The target is the C-terminal NifU-like domain of an iron-sulfur cluster assembly protein from a Gemmatimonadota bacterium. Proteins of the NifU family help build iron-sulfur clusters and pass them on. The binder is a nanobody, a single antibody domain that reaches its target mainly through three loops, CDR1, CDR2 and CDR3.

Target sequence: MSVLRRKRSRPQKDVEHHIRLELVEILPILRIEQCAIELQSFDPATGTAVLLIRGGCAECDCSPATFIRGIETQLKLKVSELTAVLATEESSG

Starting binder sequence: QVQLQESGGGLVQPGGSLRLSCAASGSIDSSYHLGWYRQPPGKQREWVATIGRRGGTIYADSVKGRFAISRDNAKNTVYLQMNDLKPEDTAVYYCNAEDEDDESWGQGTQVTVSS

The predicted pose of the binder on its target:
Amino acid sequence: MSVLRRKRSRPQKDVEHHIRLELVEILPILRIEQCAIELQSFDPATGTAVLLIRGGCAECDCSPATFIRGIETQLKLKVSELTAVLATEESSG
Amino acid sequence: QVQLQESGGGLVQPGGSLRLSCAASGSIDSSYHLGWYRQPPGKQREWVATIGRRGGTIYADSVKGRFAISRDNAKNTVYLQMNDLKPEDTAVYYCNAEDEDDESWGQGTQVTVSS
Repeated sequence: MSVLRRKRSRPQKDVEHHIRLELVEILPILRIEQCAIELQSFDPATGTAVLLIRGGCAECDCSPATFIRGIETQLKLKVSELTAVLATEESSG
Repeated sequence: QVQLQESGGGLVQPGGSLRLSCAASGSIDSSYHLGWYRQPPGKQREWVATIGRRGGTIYADSVKGRFAISRDNAKNTVYLQMNDLKPEDTAVYYCNAEDEDDESWGQGTQVTVSS
């Protein structure tokens, strides 16, 4: 429906900035700030954000399945350009 | 309508510190994201730091570890503590307040880092 481009669009960097801010605000509520989660990319064409999970907490469950739906729900409430949130895990290196 | 006024800029030697203040004329309640941007000479304005409604902070890579943003809602003021300043930090610094509907900018304060 938005093919007519009538919506208020923001530059990609501003949307990414907003996502990062909301992410920093949400992680303590979900008690996963120790998982070192950050925004890896945002694709404005699809509205998809990819989060990078670095891990590093032996006693917390940093598996995306535990929290990704919660993060997606909360981010979509605040960031209108966002359609989906995916996660990747950083390999040990 | 929130009006913003920056202060605290000046001339400082490399390695020095400055604290910028941004006073708001209206209430900056928990609905506002507050931030600092800067415009170096001859360059476009670039983002520096943001503090969210709940106090979460994010920083540009070039200032992480050296700059600290904070807010005092009782004083309607946002601050930028700038430490270990470098010549590259020379710019006009602008305060910004944004919620879902509104965005306000200050007039800017000059920071010059030079020997």

Residues are numbered sequentially along each chain as shown, not by an antibody scheme. The site lies mostly along a target helix that offers a mixed surface: H17, H18 and R20, the greasy L21, V24 and I29, and the acidic E22 and E25. In the starting model, the binder's H33 in CDR1 packs on H18 and L21 and hydrogen-bonds to E22. In CDR2, R53 forms a salt bridge with E22, the backbone of residues 53 to 56 hydrogen-bonds to E25, and I58 packs on H17, R20, L21 and V24. From the framework, W47 packs on H17.

Take every statement about binding here as a prediction read from modelled structures; nothing has been measured. Each mutant is compared with the template, the best design so far. A mutant predicted to bind better becomes the new template, and any other is set aside. Try to guess each answer before reading on.

Do the mutations G to L at position 52 and R to P at position 54 leave the binding affinity of the binder intact? No, predicted affinity drops. In the template, the binder's G52 only grazes the target's L21 and E25, while R54 packs on E25 and I29 and hydrogen-bonds to E25 through its backbone. The mutant has no reliably modelled pose, so its new contacts can't be read. Proline is rigid and uncharged, which may disturb the contact with E25, but the two mutations can't be separated.

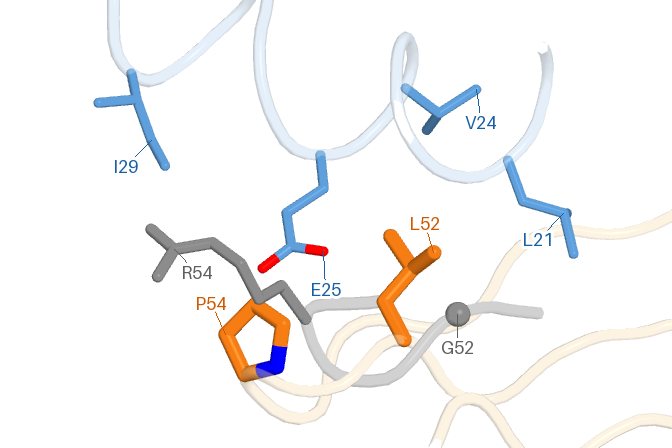
Close-up of G to L at position 52 and R to P at position 54, with the old side chains in gray, the new ones in orange, and the target's L21, V24, E25 and I29 in blue. Throughout, dashed lines are the polar contacts of just the one model drawn; the discussion ignores those that don't recur across predictions.

Does I to E at position 58 do anything to binding at all? Yes, it is predicted to weaken it severely. The binder's I58 sits in CDR2 and packs on the target's H17, R20, L21 and V24. Glutamate swaps that greasy side chain for a charged one, and the model no longer settles on a dependable pose. The likely reason is that a negative charge is a poor partner for L21 and V24, even with R20 close by.

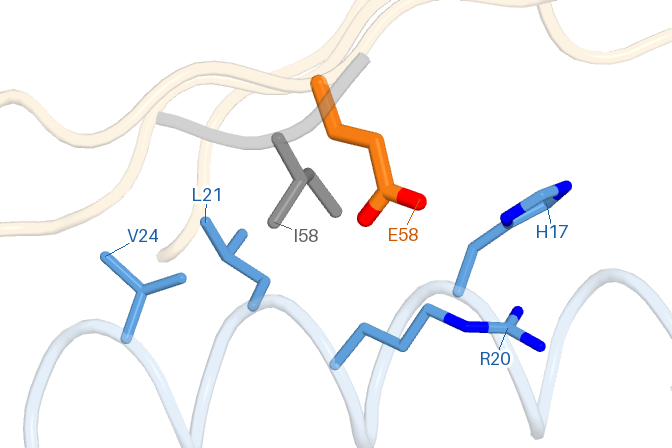
Close-up of I to E at position 58, with the target's H17, R20, L21 and V24.

Would you expect G to S at position 52 together with G to I at position 56 to help this binder engage the target? No, the pair is predicted to hinder engagement. Both glycines are in CDR2. G52 has only slight contact with the target's L21 and E25, and G56 hydrogen-bonds to E25 through its backbone. How the mutant sits is uncertain. Isoleucine is much bulkier than glycine and may crowd the loop near E25, though serine could share the blame.

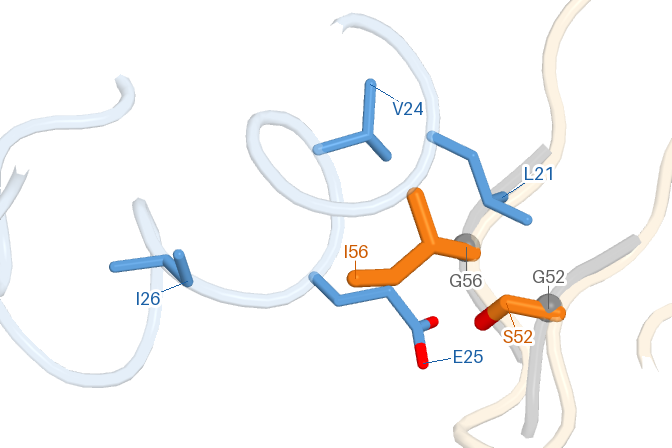
Close-up of G to S at position 52 and G to I at position 56, with the mutant laid onto the template's pose and the target's L21, V24, E25 and I26 drawn.

Is the mutant with Y to D at position 32 and H to Y at position 33 an improvement over the template? Yes, a predicted improvement, and it becomes the new template. Both positions are in CDR1. Y32 has no steady target contact, whereas D32 forms a salt bridge with the target's K78. Y33 keeps H33's packing on H18 and L21 and its hydrogen bond to E22, and also packs on E22. The pose shifts as well: the binder's E98 gains a salt bridge with R10 and a hydrogen bond to H18, while W47 and T50 lose their hydrogen bonds to H17. The new pairing of opposite charges at K78 plausibly helps, but the model can't say how much each mutation contributes.

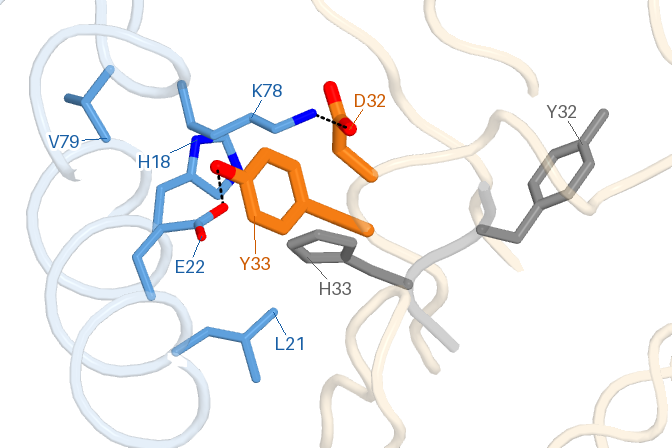
Close-up of Y to D at position 32 and H to Y at position 33, with the target's H18, L21, E22, K78 and V79.

Does Y to D at position 33 leave the binding affinity of the binder intact? No, predicted affinity drops. In the template, the binder's Y33 packs on the target's H18, L21 and E22 and hydrogen-bonds to E22. Aspartate is smaller, has no aromatic ring, and brings a negative charge close to the equally negative E22. That repulsion is a likely cause, although the mutant's pose is too uncertain to show it.

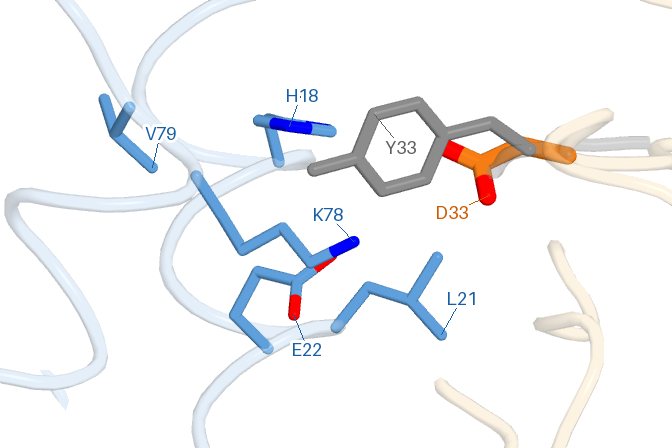
Close-up of Y to D at position 33, with the target's H18, L21, E22, K78 and V79.

Does G to Y at position 52 do anything to binding at all? Yes, it is predicted to weaken it severely. The binder's G52 makes only light contact with the target's L21 and E25, so few contacts are at stake. The mutant's pose can't be trusted in detail. Tyrosine is far larger than glycine, and the simplest inference is that this part of CDR2 has no room for it.

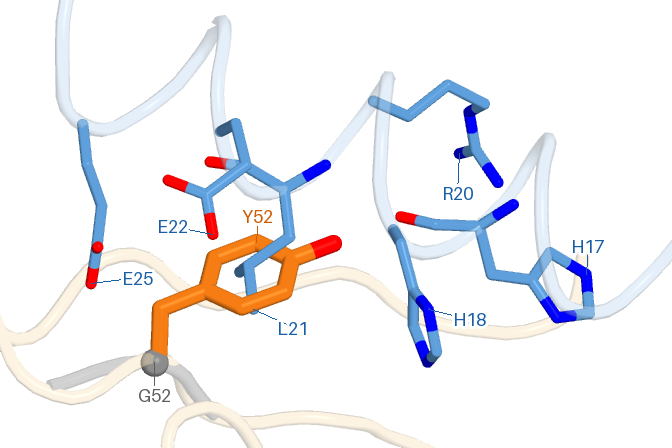
Close-up of G to Y at position 52, with the mutant laid onto the template's pose and the target's H17, H18, R20, L21, E22 and E25 drawn.

Would you expect G to Y at position 55 to help this binder engage the target? No, it is predicted to hinder engagement badly. The binder's G55 hydrogen-bonds to the target's E25 through its backbone, a contact that needs no side chain. With tyrosine there, no firm pose emerges. A large ring probably gets in the way of the close approach between this loop and E25.

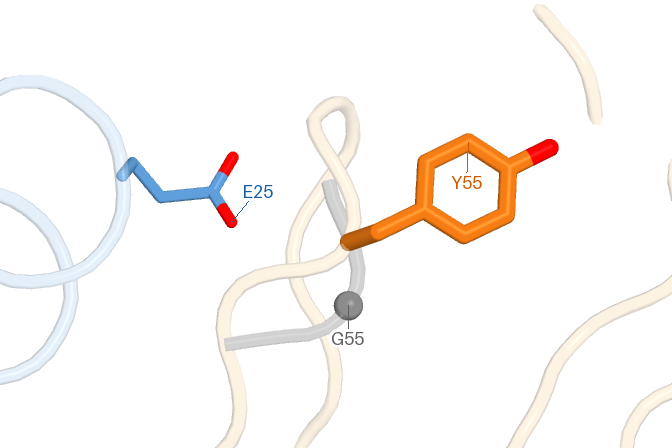
Close-up of G to Y at position 55, with the target's E25.

Is the mutant with Y to F at position 33 and T to P at position 57 an improvement over the template? No, it's a large predicted step backward. The binder's Y33 packs on the target's H18, L21 and E22 and hydrogen-bonds to E22, while T57 just touches L21 and V24. Phenylalanine keeps the ring but lacks the hydroxyl, so it can't make that side-chain hydrogen bond. This may matter, but proline could also strain CDR2, and the unsettled pose doesn't say which change does the harm.

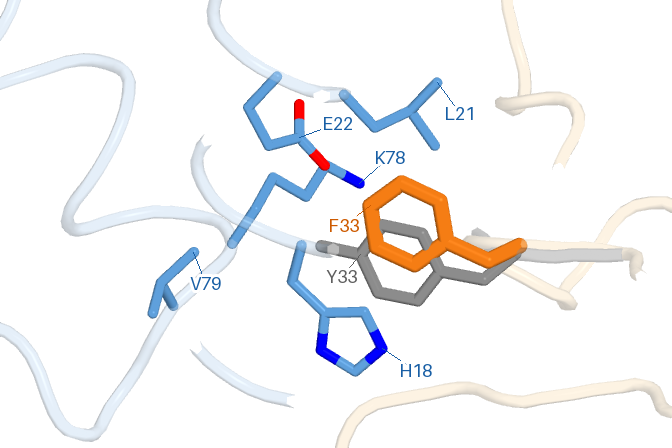
Close-up of Y to F at position 33, with the mutant laid onto the template's pose and the target's H18, L21, E22, K78 and V79 drawn.

Do the mutations I to A at position 51 and E to R at position 98 leave the binding affinity of the binder intact? No, predicted affinity drops sharply. The binder's E98, in CDR3, forms salt bridges with the target's R8 and R10 and hydrogen-bonds to H18. I51 has only minor contact with L21. Arginine at position 98 sets a positive charge against two others, so repulsion is a reasonable explanation. The smaller alanine may add to the loss, and the mutant's pose is too unclear to tell.

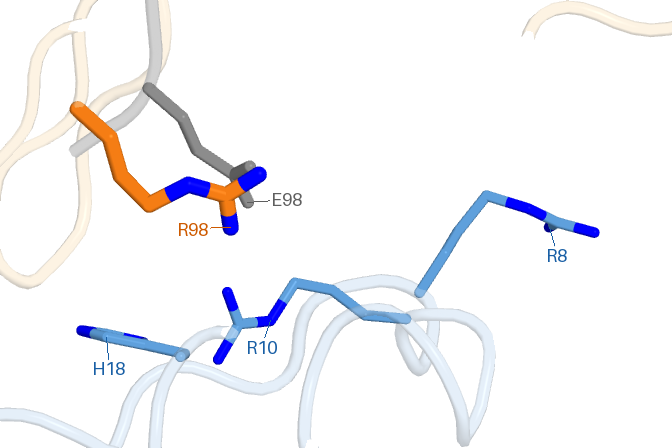
Close-up of E to R at position 98, with the target's R8, R10 and H18.

Do G to S at position 52 and R to S at position 54 do anything to binding at all? Yes, together they are predicted to weaken it severely. The binder's R54 packs on the target's E25 and I29, and its backbone hydrogen-bonds to E25; G52 lies lightly against L21 and E25. Serine at position 54 is short and uncharged, so it probably covers less of the helix. The model offers no solid pose, and the effect of serine at position 52 can't be separated out.

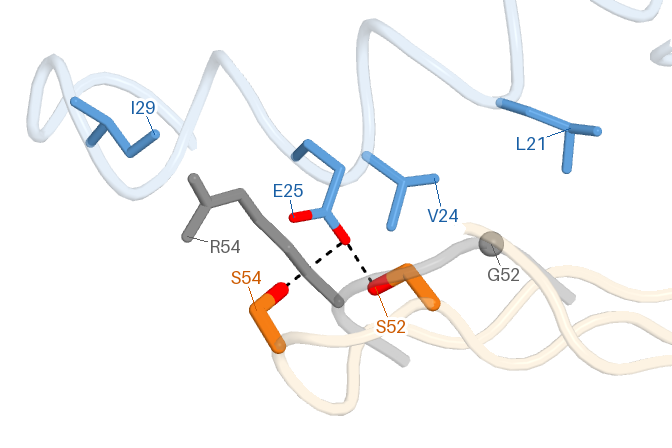
Close-up of G to S at position 52 and R to S at position 54, with the target's L21, V24, E25 and I29.

Would you expect R to L at position 54 to help this binder engage the target? Yes, it is predicted to help, and the mutant becomes the new template. The binder's L54 keeps the backbone hydrogen bond to the target's E25 and still packs on E25, but the packing on I29 is gone. Giving up a positive charge beside an acidic residue would seem a poor trade, and no new contact makes up for it. The contacts don't explain this gain.

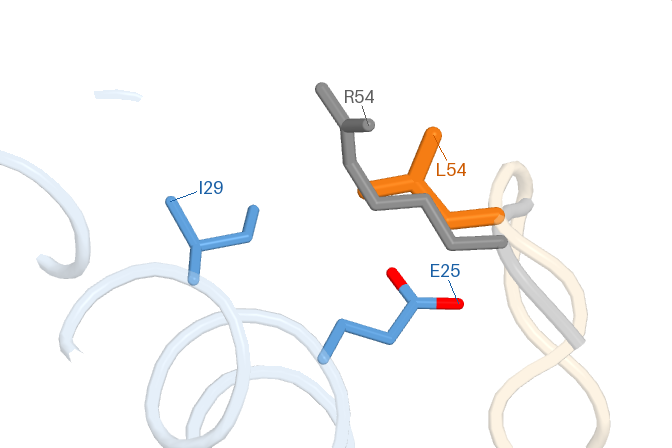
Close-up of R to L at position 54, with the target's E25 and I29.

Is the mutant with G to L at position 56 an improvement over the template? No, it's a large predicted step backward. The binder's G56 hydrogen-bonds to the target's E25 through its backbone. With leucine there, the model finds no convincing pose. As leucine is the only change, the loss belongs to this position, and the added bulk beside E25 is the likely culprit.

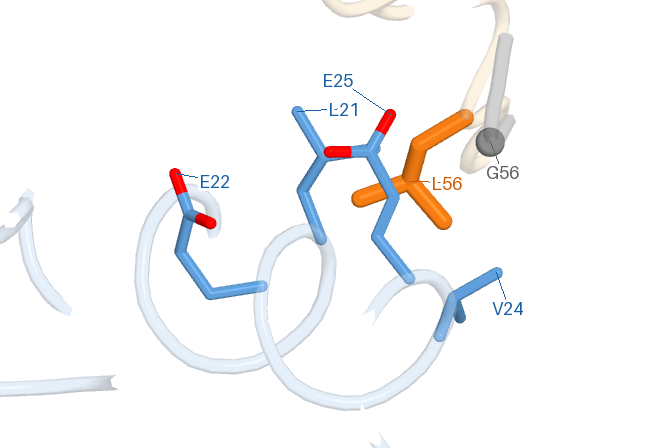
Close-up of G to L at position 56, with the mutant laid onto the template's pose and the target's L21, E22, V24 and E25 drawn.

Does I to S at position 58 leave the binding affinity of the binder intact? No, predicted affinity drops sharply. In the current template, the binder's I58 packs on the target's H17, R20 and L21. Serine is small and polar, so it probably can't replace that greasy contact, least of all against L21. The mutant's own contacts remain unknown, because its pose is unreliable.

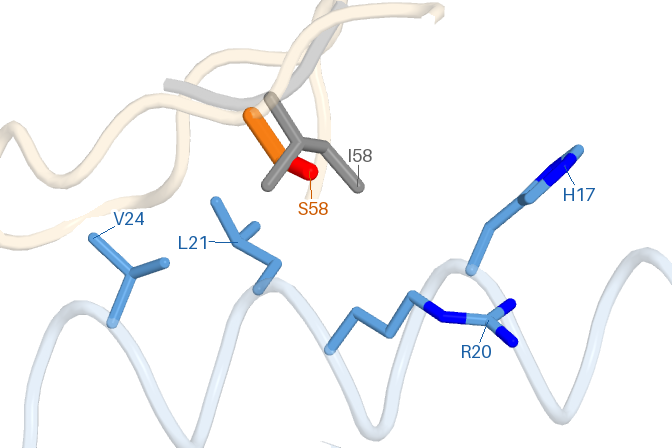
Close-up of I to S at position 58, with the target's H17, R20, L21 and V24.

Do I to V at position 58 and E to H at position 100 do anything to binding at all? Yes, the pair is predicted to strengthen it, and this mutant becomes the new template. The binder's V58 still packs on the target's R20 and L21 but no longer on H17. Position 100, in CDR3, has no steady target contact before or after. Valine is slightly smaller than isoleucine and just as greasy, which may be why the position tolerates it. The contacts don't account for the gain, nor do they show which mutation brings it.

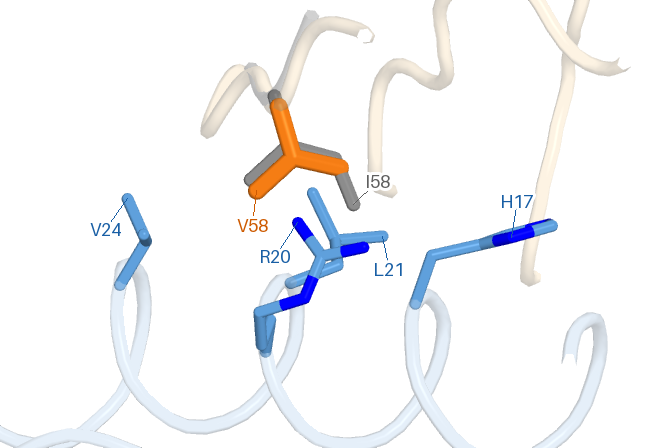
Close-up of I to V at position 58, with the target's H17, R20, L21 and V24.

Would you expect V to E at position 58 to help this binder engage the target? No, it is predicted to hinder engagement badly. The binder's V58 packs on the target's R20 and L21. Glutamate could in principle pair with R20, yet the model yields no dependable pose. Putting a charge where a greasy side chain meets L21 is the probable problem.

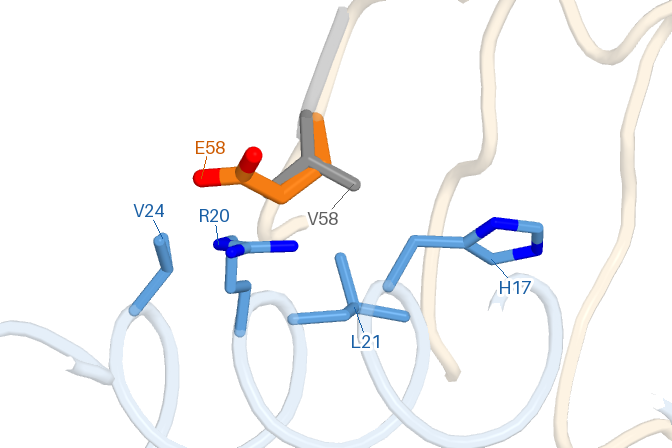
Close-up of V to E at position 58, with the target's H17, R20, L21 and V24.

Is the mutant with L to F at position 54 and E to P at position 98 an improvement over the template? No, it's a large predicted step backward. The binder's L54 packs on the target's E25 and hydrogen-bonds to it through its backbone, while E98 forms a salt bridge with R10. Proline has no charge to offer R10, so losing that pairing is a plausible cause. Phenylalanine is also bulkier than leucine, and without a clear pose the two effects stay tangled.

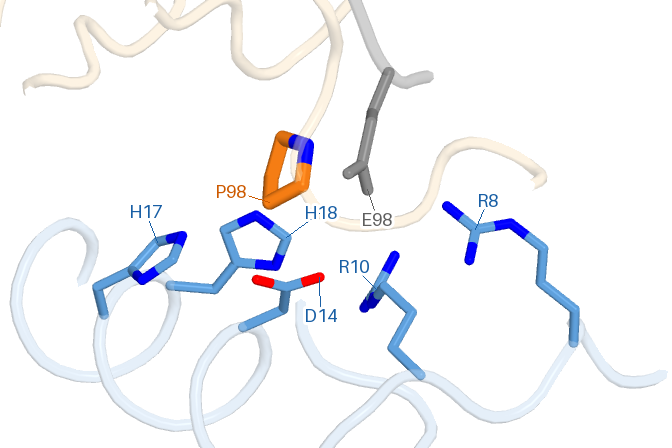
Close-up of E to P at position 98, with the mutant laid onto the template's pose and the target's R8, R10, D14, H17 and H18 drawn.

Does E to Y at position 98 leave the binding affinity of the binder intact? No, predicted affinity actually increases, and the mutant becomes the new template. The binder's E98 has a salt bridge with the target's R10. Y98 gives that up but hydrogen-bonds to R10 and packs on both R10 and H18. Elsewhere, the binder's D32 now packs on K78, Y37 packs on D14, and D101 hydrogen-bonds to S80. A tyrosine can offer both a broad ring and a polar hydroxyl, which probably suits this basic patch.

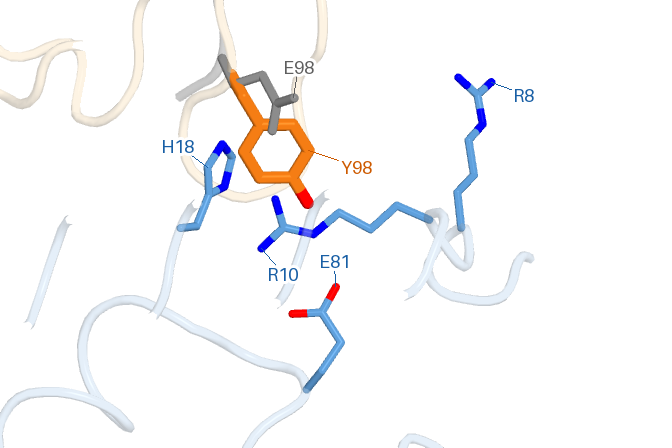
Close-up of E to Y at position 98, with the target's R8, R10, H18 and E81.

Do D to A at position 29 and R to S at position 53 do anything to binding at all? Not really; the pair is predicted to be neutral, so the template stays. The binder's D29 has no steady target contact, and neither does A29. R53 hydrogen-bonds to the target's E25 through its backbone, with its positive charge uncomfortably near K78. S53 keeps the backbone bond and adds a hydrogen bond to K78. That looks like a small gain on paper, but the prediction shows none, and the contacts don't say why.

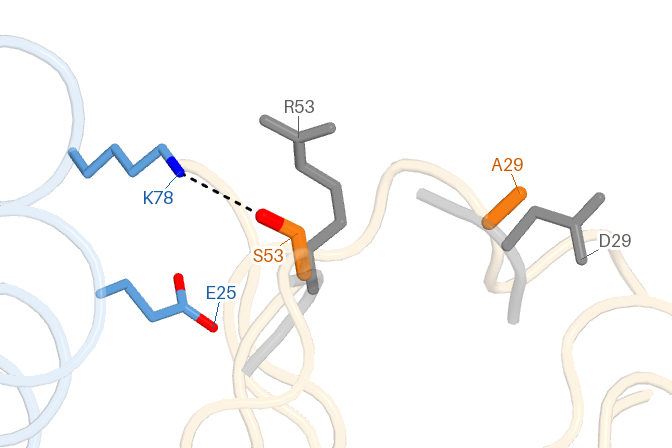
Close-up of D to A at position 29 and R to S at position 53, with the target's E25 and K78.

Would you expect D to S at position 32 together with G to A at position 56 to help this binder engage the target? No, the pair is predicted to hinder engagement badly. The binder's D32 packs on the target's K78 and forms a salt bridge with it; S32 has no steady contact. A56 keeps the backbone hydrogen bond to E25 and packs on V24 and E25. The pose shifts: R53 gains a salt bridge with E22 and Y98 a hydrogen bond to S80, but V58 no longer packs on R20. Losing the charge pairing with K78 is a likely part of the cost, though alanine's share is unknown.

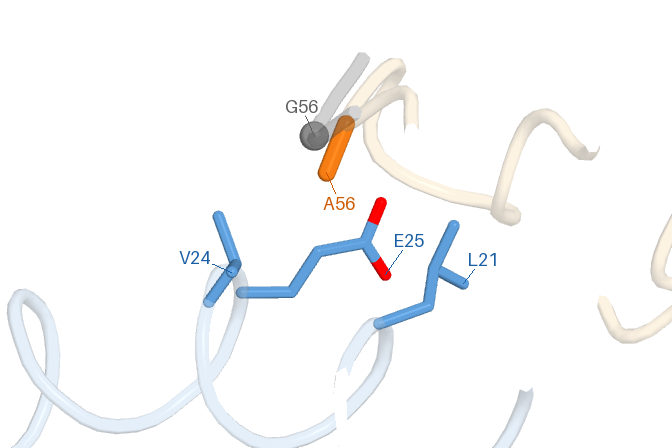
Close-up of G to A at position 56, with the target's L21, V24 and E25.

The best design overall is therefore the mutant that brought Y to position 98. It carries D32, Y33, L54, V58, Y98 and H100, and it is predicted to bind far better than the starting binder.

Final binder sequence: QVQLQESGGGLVQPGGSLRLSCAASGSIDSSDYLGWYRQPPGKQREWVATIGRLGGTVYADSVKGRFAISRDNAKNTVYLQMNDLKPEDTAVYYCNAYDHDDESWGQGTQVTVSS

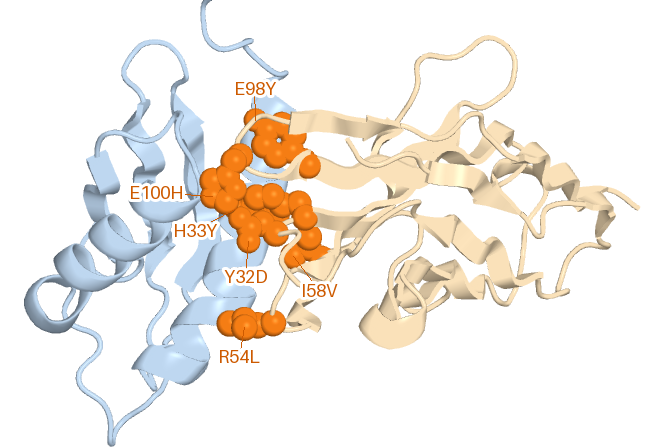
The whole final complex, with the target in pale blue, the binder in pale orange, and the side chains that differ from the starting binder as orange spheres.

So what does this target want from a binder? The predictions favor a greasy, mid-sized side chain at position 58, against the target's L21 and R20. Isoleucine and valine both serve there, while glutamate, tried in two templates, and serine are each predicted to be very costly.

At position 33 they favor tyrosine, which packs on H18, L21 and E22 and hydrogen-bonds to E22. Aspartate is predicted to be worse. Phenylalanine also does badly, but only alongside a proline at position 57, so the value of the hydroxyl is likely rather than shown. Next door, an aspartate at position 32 pairs with K78. It arrived together with Y33, and its replacement by serine was tested only alongside a change at position 56, so its own worth is also unproven.

At position 98, facing R10 and H18, tyrosine is predicted to beat glutamate. Arginine and proline fare badly there, each in company with another mutation, and a positive charge near R10 is best avoided.

The tip of CDR2 meets E25 largely through its backbone, and the predictions favor keeping it slim. Tyrosine at position 52 or 55 and leucine at position 56 are each predicted to be very harmful on their own. Even the small changes tried, serine at position 52 and alanine at position 56, appear only in losing pairs, so glycine is the safer choice at all three positions. Position 54 favors leucine over arginine for reasons the contacts don't reveal, while proline, serine and phenylalanine there all come in combinations that lose. Position 53 looks more forgiving: serine, tested with a change at position 29, is predicted to do about as well as arginine.